Antibody substitutions against an archaeal Roadblock/LAMTOR2 protein

The target is an archaeal Roadblock/LAMTOR2 domain-containing protein: MADFAAIESILSEIERNEGVQNCVLVSLAGSFLAGTAPKGVYVDTFASMFAVVIGSADTVAAELKEGLHSVVISTSGGKCLVVRTGRKTVLALRLPASADPGKVEAAIEKYIPRIEESL

The starting antibody Fv, numbered sequentially along each chain: VH: EVQLVESGGGLVQPGGSLRLSCAASGFTFDDNQMHWVRQATGKGLEWVSGINIFGRTYYPDSVKGRFTISRENAKNSLYLQMNSLRAGDTAVYYCARKYFDYYHGFFGMDVWGQGTTVTVSS VL: DIQMTQSPSTLSASVGDRVTITCRASQSIIFFLAWYQQKPGKAPKLLIYKANILQSGVPSRFSGSGSGTEFTLTISSLQPDDFATYYCKQSFGGYTFGQGTKVEIK

Modelled complex:
């Protein structure tokens, strides 16, 4: 089983150090692993939403004959950066509207191996 | 062939305990969320517990604190420990797999066992 | 908790009839709705997921529609094998089944 405490600690570091308002780690199997999920939604249903986002984006990238780096969802309230953190997991990061998602994506690369080791 | 087989049902007195088992075969058990759903005679379906691939567990208020779901991935087995049983827990208990395919957006309880009967009676 | 209300509770119909069963959620569940068929003494069988997508092996006379709070299951031409109880289930906020709709021979 995953080391939930280690993973929660890593997510807390990302929130403190990288200008991320909150984040969630989920699997492509639609399972919630860790982080801050919204109230009123079943957490595994919430996880499935991000898995579908990445799956759809992978399809678009494959049609373009390119590799997917990330997905950015821009809304009236800010941004959500969605990145694959391994073969089976996805990290979704809530950002302020002023944030540069490319810089955040680069900054979080150092956490990805630590997340994978804790799985 | 994908199968789920429940066992461990029986007659138990109020306040007693019972442990249900569900044996899975024909699919990668580790990659699937697993659930227990019950049905009292002549009544509708009621979800009573779920466990995801990371071992996170979920319960409705009606059983929270009394029921514990667990899984042993090495044995392809799902369990439901039921404590402090009441007459209202009398039902057929089904084990169900929730399959998810993120490319097609499929998510549903697509494989069910035939159920095991729990009777809580004085 | 999200309440799921099915109507009607019981429906009498003849072979060949078009049958419509409705399911209403107490709050939006987007498209996180599935339909199940259950015959006496048997486990439920998944018919439709994601509100309108047929599970593999389900006859095309079954269809689902709706989003948000209102959903329908339609059987375009009722067959003898379709006399059963039907349940909707939401998966947006926990798992909640409707109370069921029994489809009986008229």
């Amino acid at each position: 089983m995953a080391d939930f405490a280690a993973i929660e600690s890593i997510l807390s570091e990302i929130e403190r150090n990288e200008g991320v308002q909150n984040c969630v780690l989920v699997s492509l199997a639609g399972s919630f692993l860790a982080g801050t999920a919204p109230k009123g939604v079943y957490v595994d249903t919430f996880a499935s939403m991000f898995a579908v986002v990445i799956g759809s984006a992978d399809t678009v990238a494959a049609e373009l004959k390119e590799g997917l780096h990330s997905v950015v969802i821009s809304t009236s309230g800010g941004k959500c950066l969605v990145v694959r953190t391994g073969r089976k997991t996805v990290l979704a990061l809530r950002l302020p509207a002023s944030a540069d998602p490319g810089k955040v994506e680069a900054a979080i690369e150092k956490y990805i191996p630590r997340i994978e080791e804790s799985l | 062939e994908v199968q789920l087989v429940e066992s461990g049902g029986g007659l138990v007195q109020p306040g007693g305990s019972l442990r249900l088992s569900c044996a899975a075969s024909g699919f990668t058990f580790d990659d699937n969320q697993m659930h227990w759903v019950r049905q009292a005679t002549g009544k509708g379906l009621e979800w009573v517990s779920g466990i995801n691939i990371f071992g996170r567990t979920y319960y409705p208020d009606s059983v929270k604190g009394r029921f514990t779901i667990s899984r042993e991935n090495a044995k392809n087995s799902l369990y439901l420990q039921m404590n402090s049983l009441r007459a209202g827990d009398t039902a057929v208990y089904y084990c169900a797999r929730k399959y998810f395919d993120y490319y097609h957006g499929f998510f549903g309880m697509d494989v069910w066992g035939q159920g095991t009967t729990v009777t809580v009676s004085s | 908790d999200i309440q799921m209300t099915q109507s009607p509770s019981t429906l009498s119909a003849s072979v060949g009839d078009r049958v419509t069963i409705t399911c209403r959620a107490s709050q939006s569940i987007i498209f996180f709705l599935a339909w199940y068929q259950q015959k006496p003494g048997k486990a439920p069988k998944l018919l439709i997921y994601k509100a309108n997508i047929l599970q593999s092996g389900v006859p095309s006379r079954f269809s689902g529609s709706g989003s948000g709070t209102e959903f329908t299951l339609t059987i375009s031409s009722l067959q003898p094998d379709d006399f059963a109880t039907y349940y909707c289930k939401q998966s947006f906020g926990g798992y909640t089944f409707g109370q069921g709709t029994k489809v009986e021979i008229k």

Every structure and effect on binding described here is a model's prediction, not a measurement.

1. Q: What do light-chain F92Y and G93P do to the starting design? A: The pair underperforms in silico. Y92 keeps the contacts with target V41 and M49 and adds T45, while the backbone hydrogen bond to target Y42 shifts from position 92 to P93. Proline may constrain the loop awkwardly, but the contacts show no clear cause.

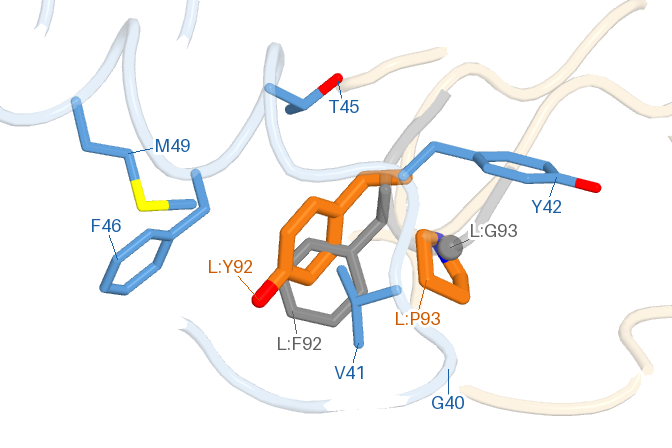
Light-chain F92Y and G93P near target V41, Y42, T45 and M49, with old side chains gray, new ones orange and target residues blue. In every panel, a dashed line is a polar contact in that particular model; the text counts only contacts that most of the models share.

2. Q: How do heavy-chain I53Q, Y102M and Y103V fare with light-chain Y95F? A: The predicted effect is negative. Q53 hydrogen-bonds to target S27 and S31, and F95 still meets target Y42. However, position 102 loses target A51, position 103 loses target G55, and heavy-chain F54 loses target S31 and F32. The thinner packing may outweigh the polar gain.

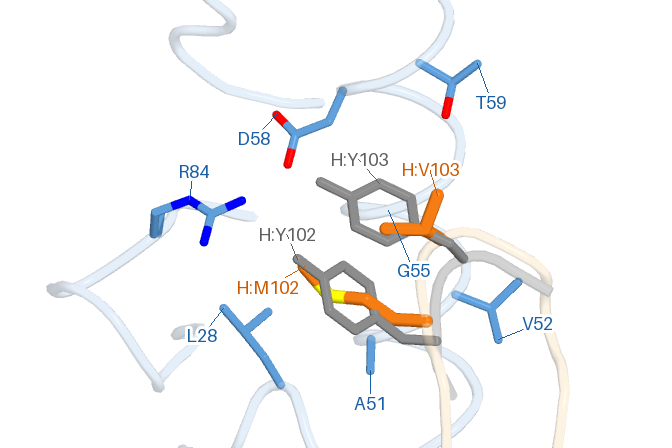
Heavy-chain Y102M and Y103V near target L28, A51 and G55.

3. Q: What follows from heavy-chain Y58K and Y102I? A: They underperform in silico. In CDR-H2, Y58 lay against target Y42, V43 and D44, whereas K58 touches only D44 and forms no salt bridge. I102 loses target A51, and two heavy-chain hydrogen bonds disappear, so the cost cannot be pinned on either substitution.

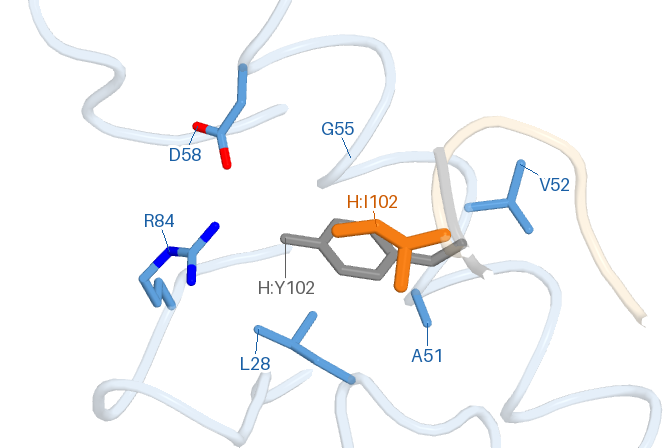
Heavy-chain Y102I near target L28, A51 and G55.

4. Q: What about heavy-chain I53E and Y58R? A: This design outperforms the start in silico and becomes the template, the basis for further substitutions. E53 hydrogen-bonds to target S27 and S31, where isoleucine bonded only to S31, through its backbone. R58 trades aromatic packing for a salt bridge with target D44. Since Q53 reached the same serines in a losing design, the bridge is a plausible contributor, though it is not tested alone.

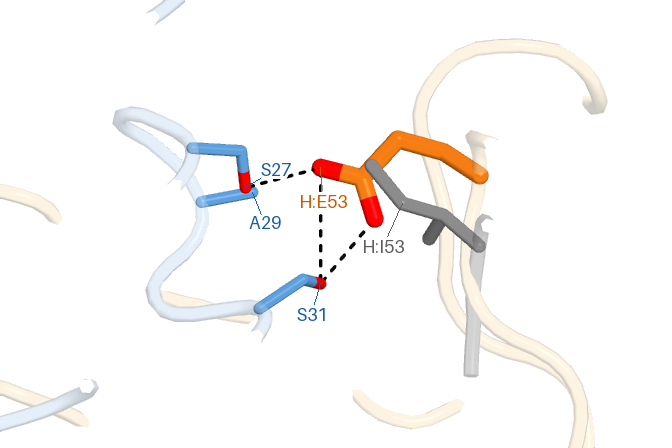
Heavy-chain I53E beside target S27, A29 and S31.

5. Q: How does the template respond to heavy-chain N52R and F107Q? A: The predicted effect is strongly negative. R52 gains a salt bridge to target D44 but gives up asparagine's hydrogen bond to the target F32 backbone. With heavy-chain R58 already paired to D44, a second arginine may crowd the site. Position 107 has no stable target contact before or after.

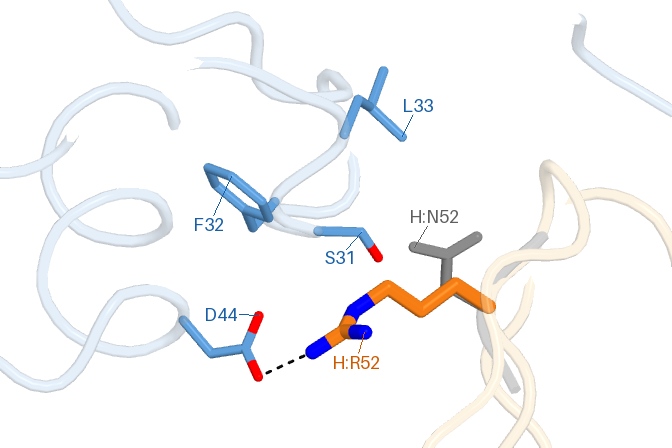
Heavy-chain N52R among target S31, F32, L33 and D44.

6. Q: What happens with heavy-chain E53W and R56N? A: The design underperforms by a wide margin in silico. W53 rests against target K88 and abandons both serine hydrogen bonds. The shorter N56 keeps target F4 but loses the E8 salt bridge, the L33 backbone hydrogen bond and the F32 contact. Dismantling this polar network probably explains the drop.

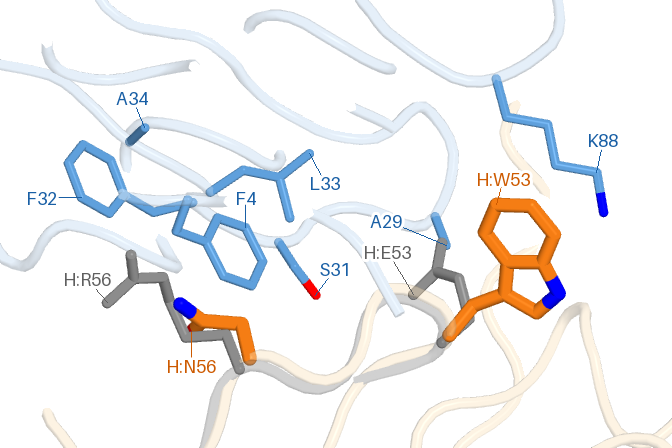
Heavy-chain R56N and E53W near target F4, S31, L33 and K88.

7. Q: What comes of heavy-chain G55P with light-chain Q27K? A: Their predicted effect is negative. Old and new residues alike only graze the target, position 55 at M1 and F4 and position 27 at Y42. Heavy-chain F54 trades target A2 for S31 and F32, suggesting that replacing the flexible glycine reshapes CDR-H2.

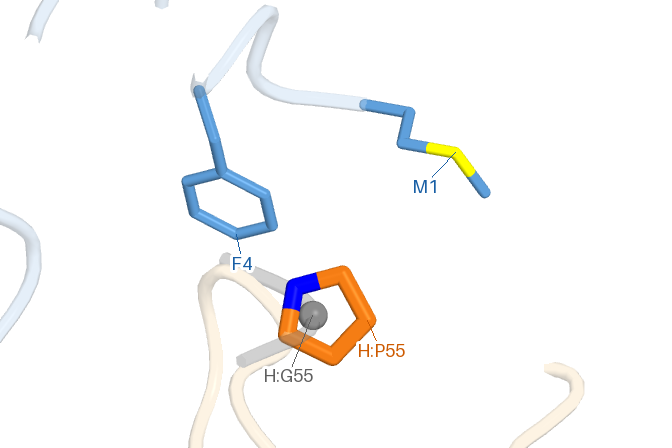
Heavy-chain G55P near target M1 and F4.

8. Q: How do heavy-chain F100M and light-chain Q27V compare with the template? A: They underperform in silico. In CDR-H3, F100 covers target L28, A29, G30 and A51, while methionine keeps only A29 and A51. A broad ring may suit this patch of mostly small residues better. V27 loses a faint contact with target Y42.

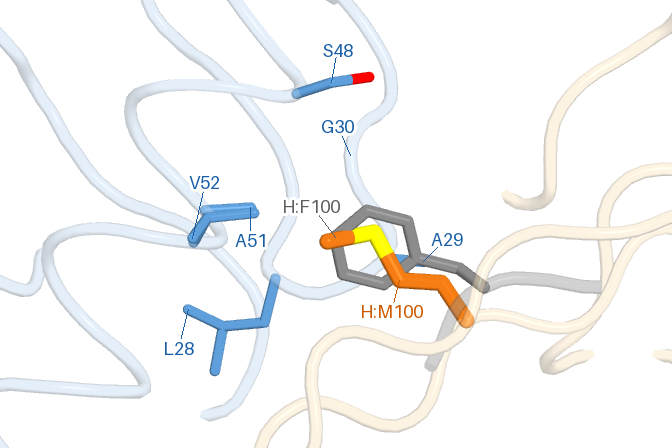
Heavy-chain F100M near target L28, A29, G30 and A51.

9. Q: What is the result of heavy-chain R58D and G105I plus light-chain I30W and G93V? A: The predicted effect is large and negative. D58 replaces the salt bridge with a like charge beside target D44, a likely source of repulsion. I105 loses glycine's slight touch on target V52. Closer packing of W30 on target M49 and V93 on target Y42 does not rescue the design.

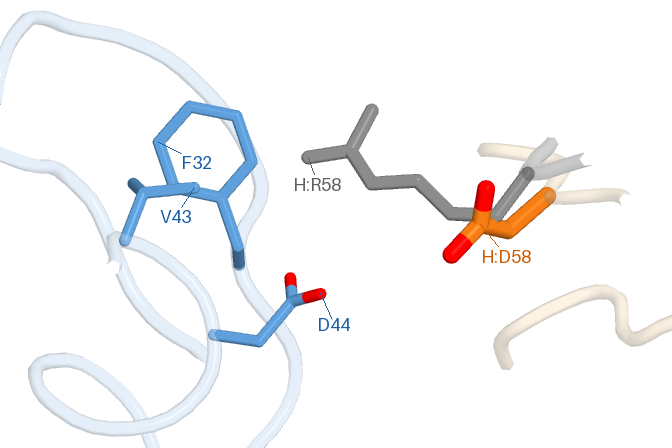
Heavy-chain R58D near target F32, V43 and D44.

10. Q: What do heavy-chain F54Y and Y102G do alongside light-chain F92Y and G94P? A: The predicted effect is positive, and all four enter the template. P94 adds a contact with target Y42, while Y54 and Y92 preserve the contacts of the phenylalanines they replace. G102 gives up target L28 and G55, so that packing appears dispensable, and heavy-chain F107 reaches target S48. F92Y also featured in round 1, a reminder that a group's result is no verdict on each member.

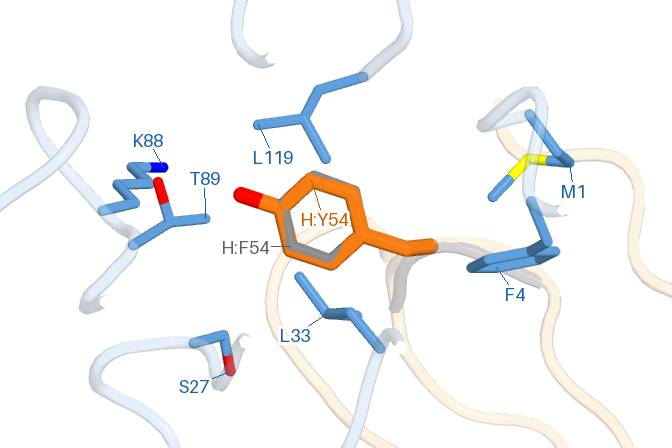
Heavy-chain F54Y near target F4, S27, L33 and L119.

11. Q: How do heavy-chain Q33L and F100H fare with light-chain Q27Y and F32H? A: In silico, they underperform severely. L33 cannot keep glutamine's hydrogen bond to target S31, H32 loses target M49, and the salt bridge from heavy-chain D31 to target K88 disappears. New hydrogen bonds to the target backbone, from H100 to A29 and Y27 to G40, apparently cannot compensate.

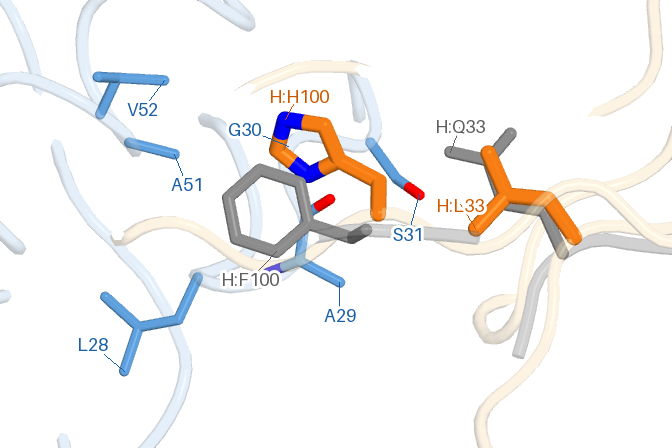
Heavy-chain F100H and Q33L near target A29, G30 and S31.

12. Q: What follows from heavy-chain R58I and light-chain G93W? A: The predicted effect is sharply negative. I58 has no lasting target contact, leaving target D44 without its salt bridge. W93 leans on target Y42, but light-chain I2 loses its own contact there, as it did with V93. The larger side chain may simply displace an existing partner.

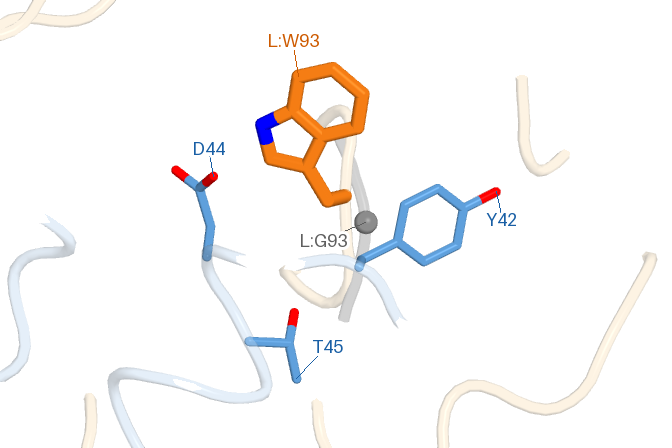
Light-chain G93W near target Y42, D44 and T45.

13. Q: What happens with light-chain F32L and Y92D? A: The pair underperforms in silico. The two rings covered target Y42, T45 and M49, which their smaller replacements only brush. Position 92 also loses its backbone hydrogen bond to target T45, and heavy-chain D31 loses target K88. This largely nonpolar surface seems to favor aromatic cover.

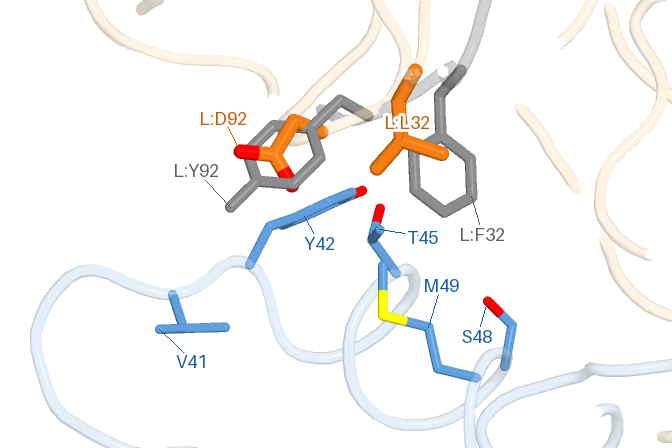
Light-chain Y92D and F32L near target Y42, T45 and M49.

14. Q: What do heavy-chain K98L and light-chain A51V do? A: They outperform the template in silico and are both carried forward. Neither position holds a target contact before or after, and heavy-chain F107 loses target S48. The contacts do not explain the gain, which might come from better support of the loops.

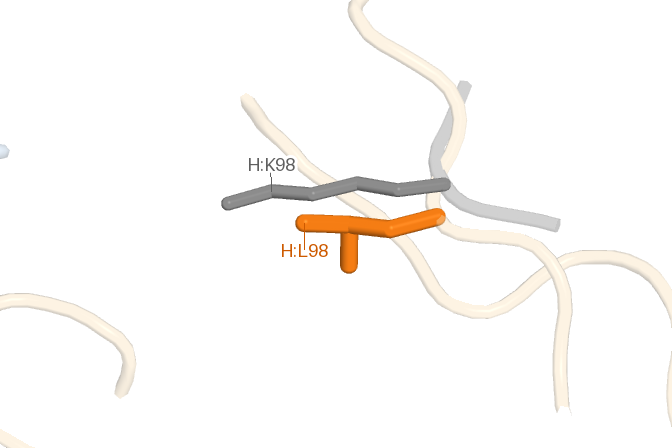
Heavy-chain K98L, with no target residue close enough to draw.

15. Q: How does the template take heavy-chain G55R and F107S? A: The predicted effect is negative. S107 loses the ring's contact with target G30, and R55 finds no stable partner. Neighboring heavy-chain Y54 loses its packing and backbone hydrogen bond with target A2. As in round 7, replacing G55 may disturb the loop.

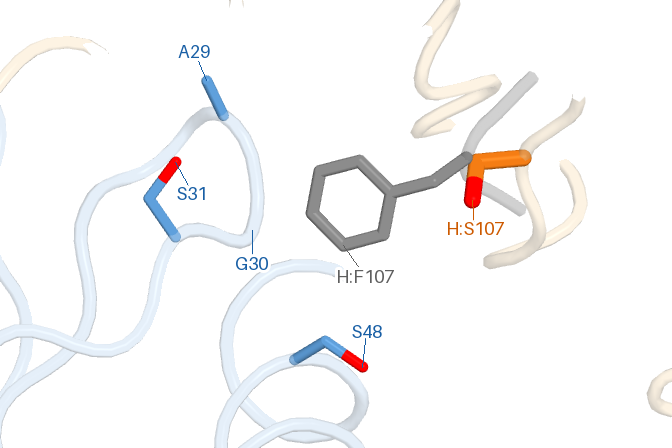
Heavy-chain F107S near target A29, G30, S31 and S48.

16. Q: What comes of heavy-chain N52I and G102L? A: The predicted effect is about neutral, so the template stays. I52 keeps target S31 but loses the hydrogen bond to the target F32 backbone. L102 settles against target A51 and V52, where glycine only skimmed V52. The gain and loss may cancel.

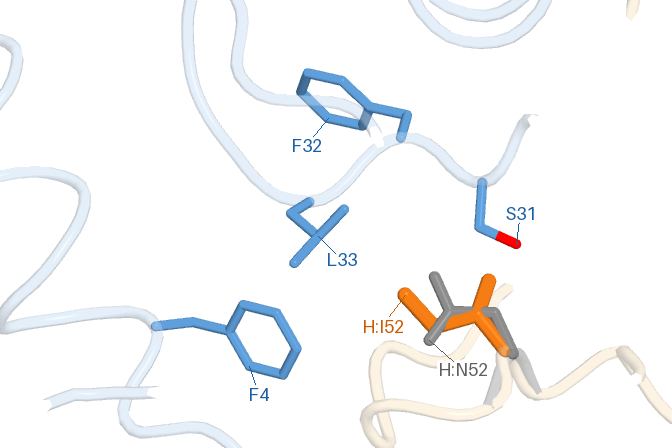
Heavy-chain N52I near target S31, F32 and L33.

The best design is the template from round 14, which far outperforms the start in silico and has a confidently predicted interface. It carries heavy-chain I53E, F54Y, Y58R, K98L and Y102G and light-chain A51V, F92Y and G94P: VH: EVQLVESGGGLVQPGGSLRLSCAASGFTFDDNQMHWVRQATGKGLEWVSGINEYGRTRYPDSVKGRFTISRENAKNSLYLQMNSLRAGDTAVYYCARLYFDGYHGFFGMDVWGQGTTVTVSS VL: DIQMTQSPSTLSASVGDRVTITCRASQSIIFFLAWYQQKPGKAPKLLIYKVNILQSGVPSRFSGSGSGTEFTLTISSLQPDDFATYYCKQSYGPYTFGQGTKVEIK

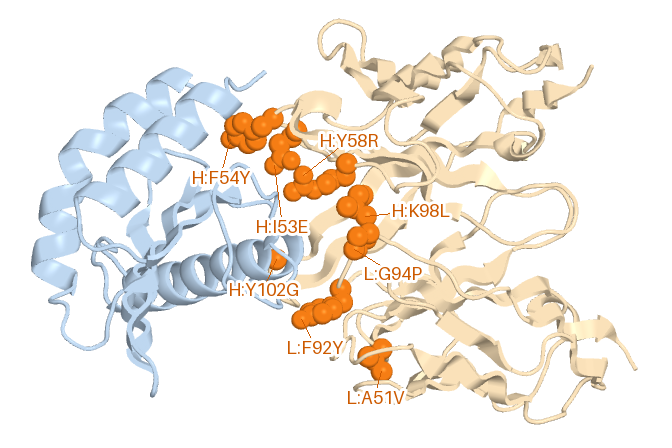
The final complex, with the target pale blue, the binder pale orange and side chains that differ from the start as orange spheres.

For this target, the predictions favor a heavy chain with well-placed charges: R56 against target E8, R58 against D44 and D31 against K88. Polar heavy-chain Q33 and E53 hydrogen-bond to target S31, and E53 also to S27. Aromatic rings suit heavy-chain 54, against target A2, L33 and L119, and heavy-chain 100 and 107, around target G30. On the light chain, the predictions favor F32, an aromatic at 92 and P94, together covering target Y42, T45 and M49. Heavy-chain 102 needs no large side chain.

They disfavor an acidic or aliphatic residue at heavy-chain 58, arginine at heavy-chain 52, shrinking the light-chain rings, and replacing glycine at heavy-chain 55 or light-chain 93. Because every round combines substitutions, each preference remains an inference.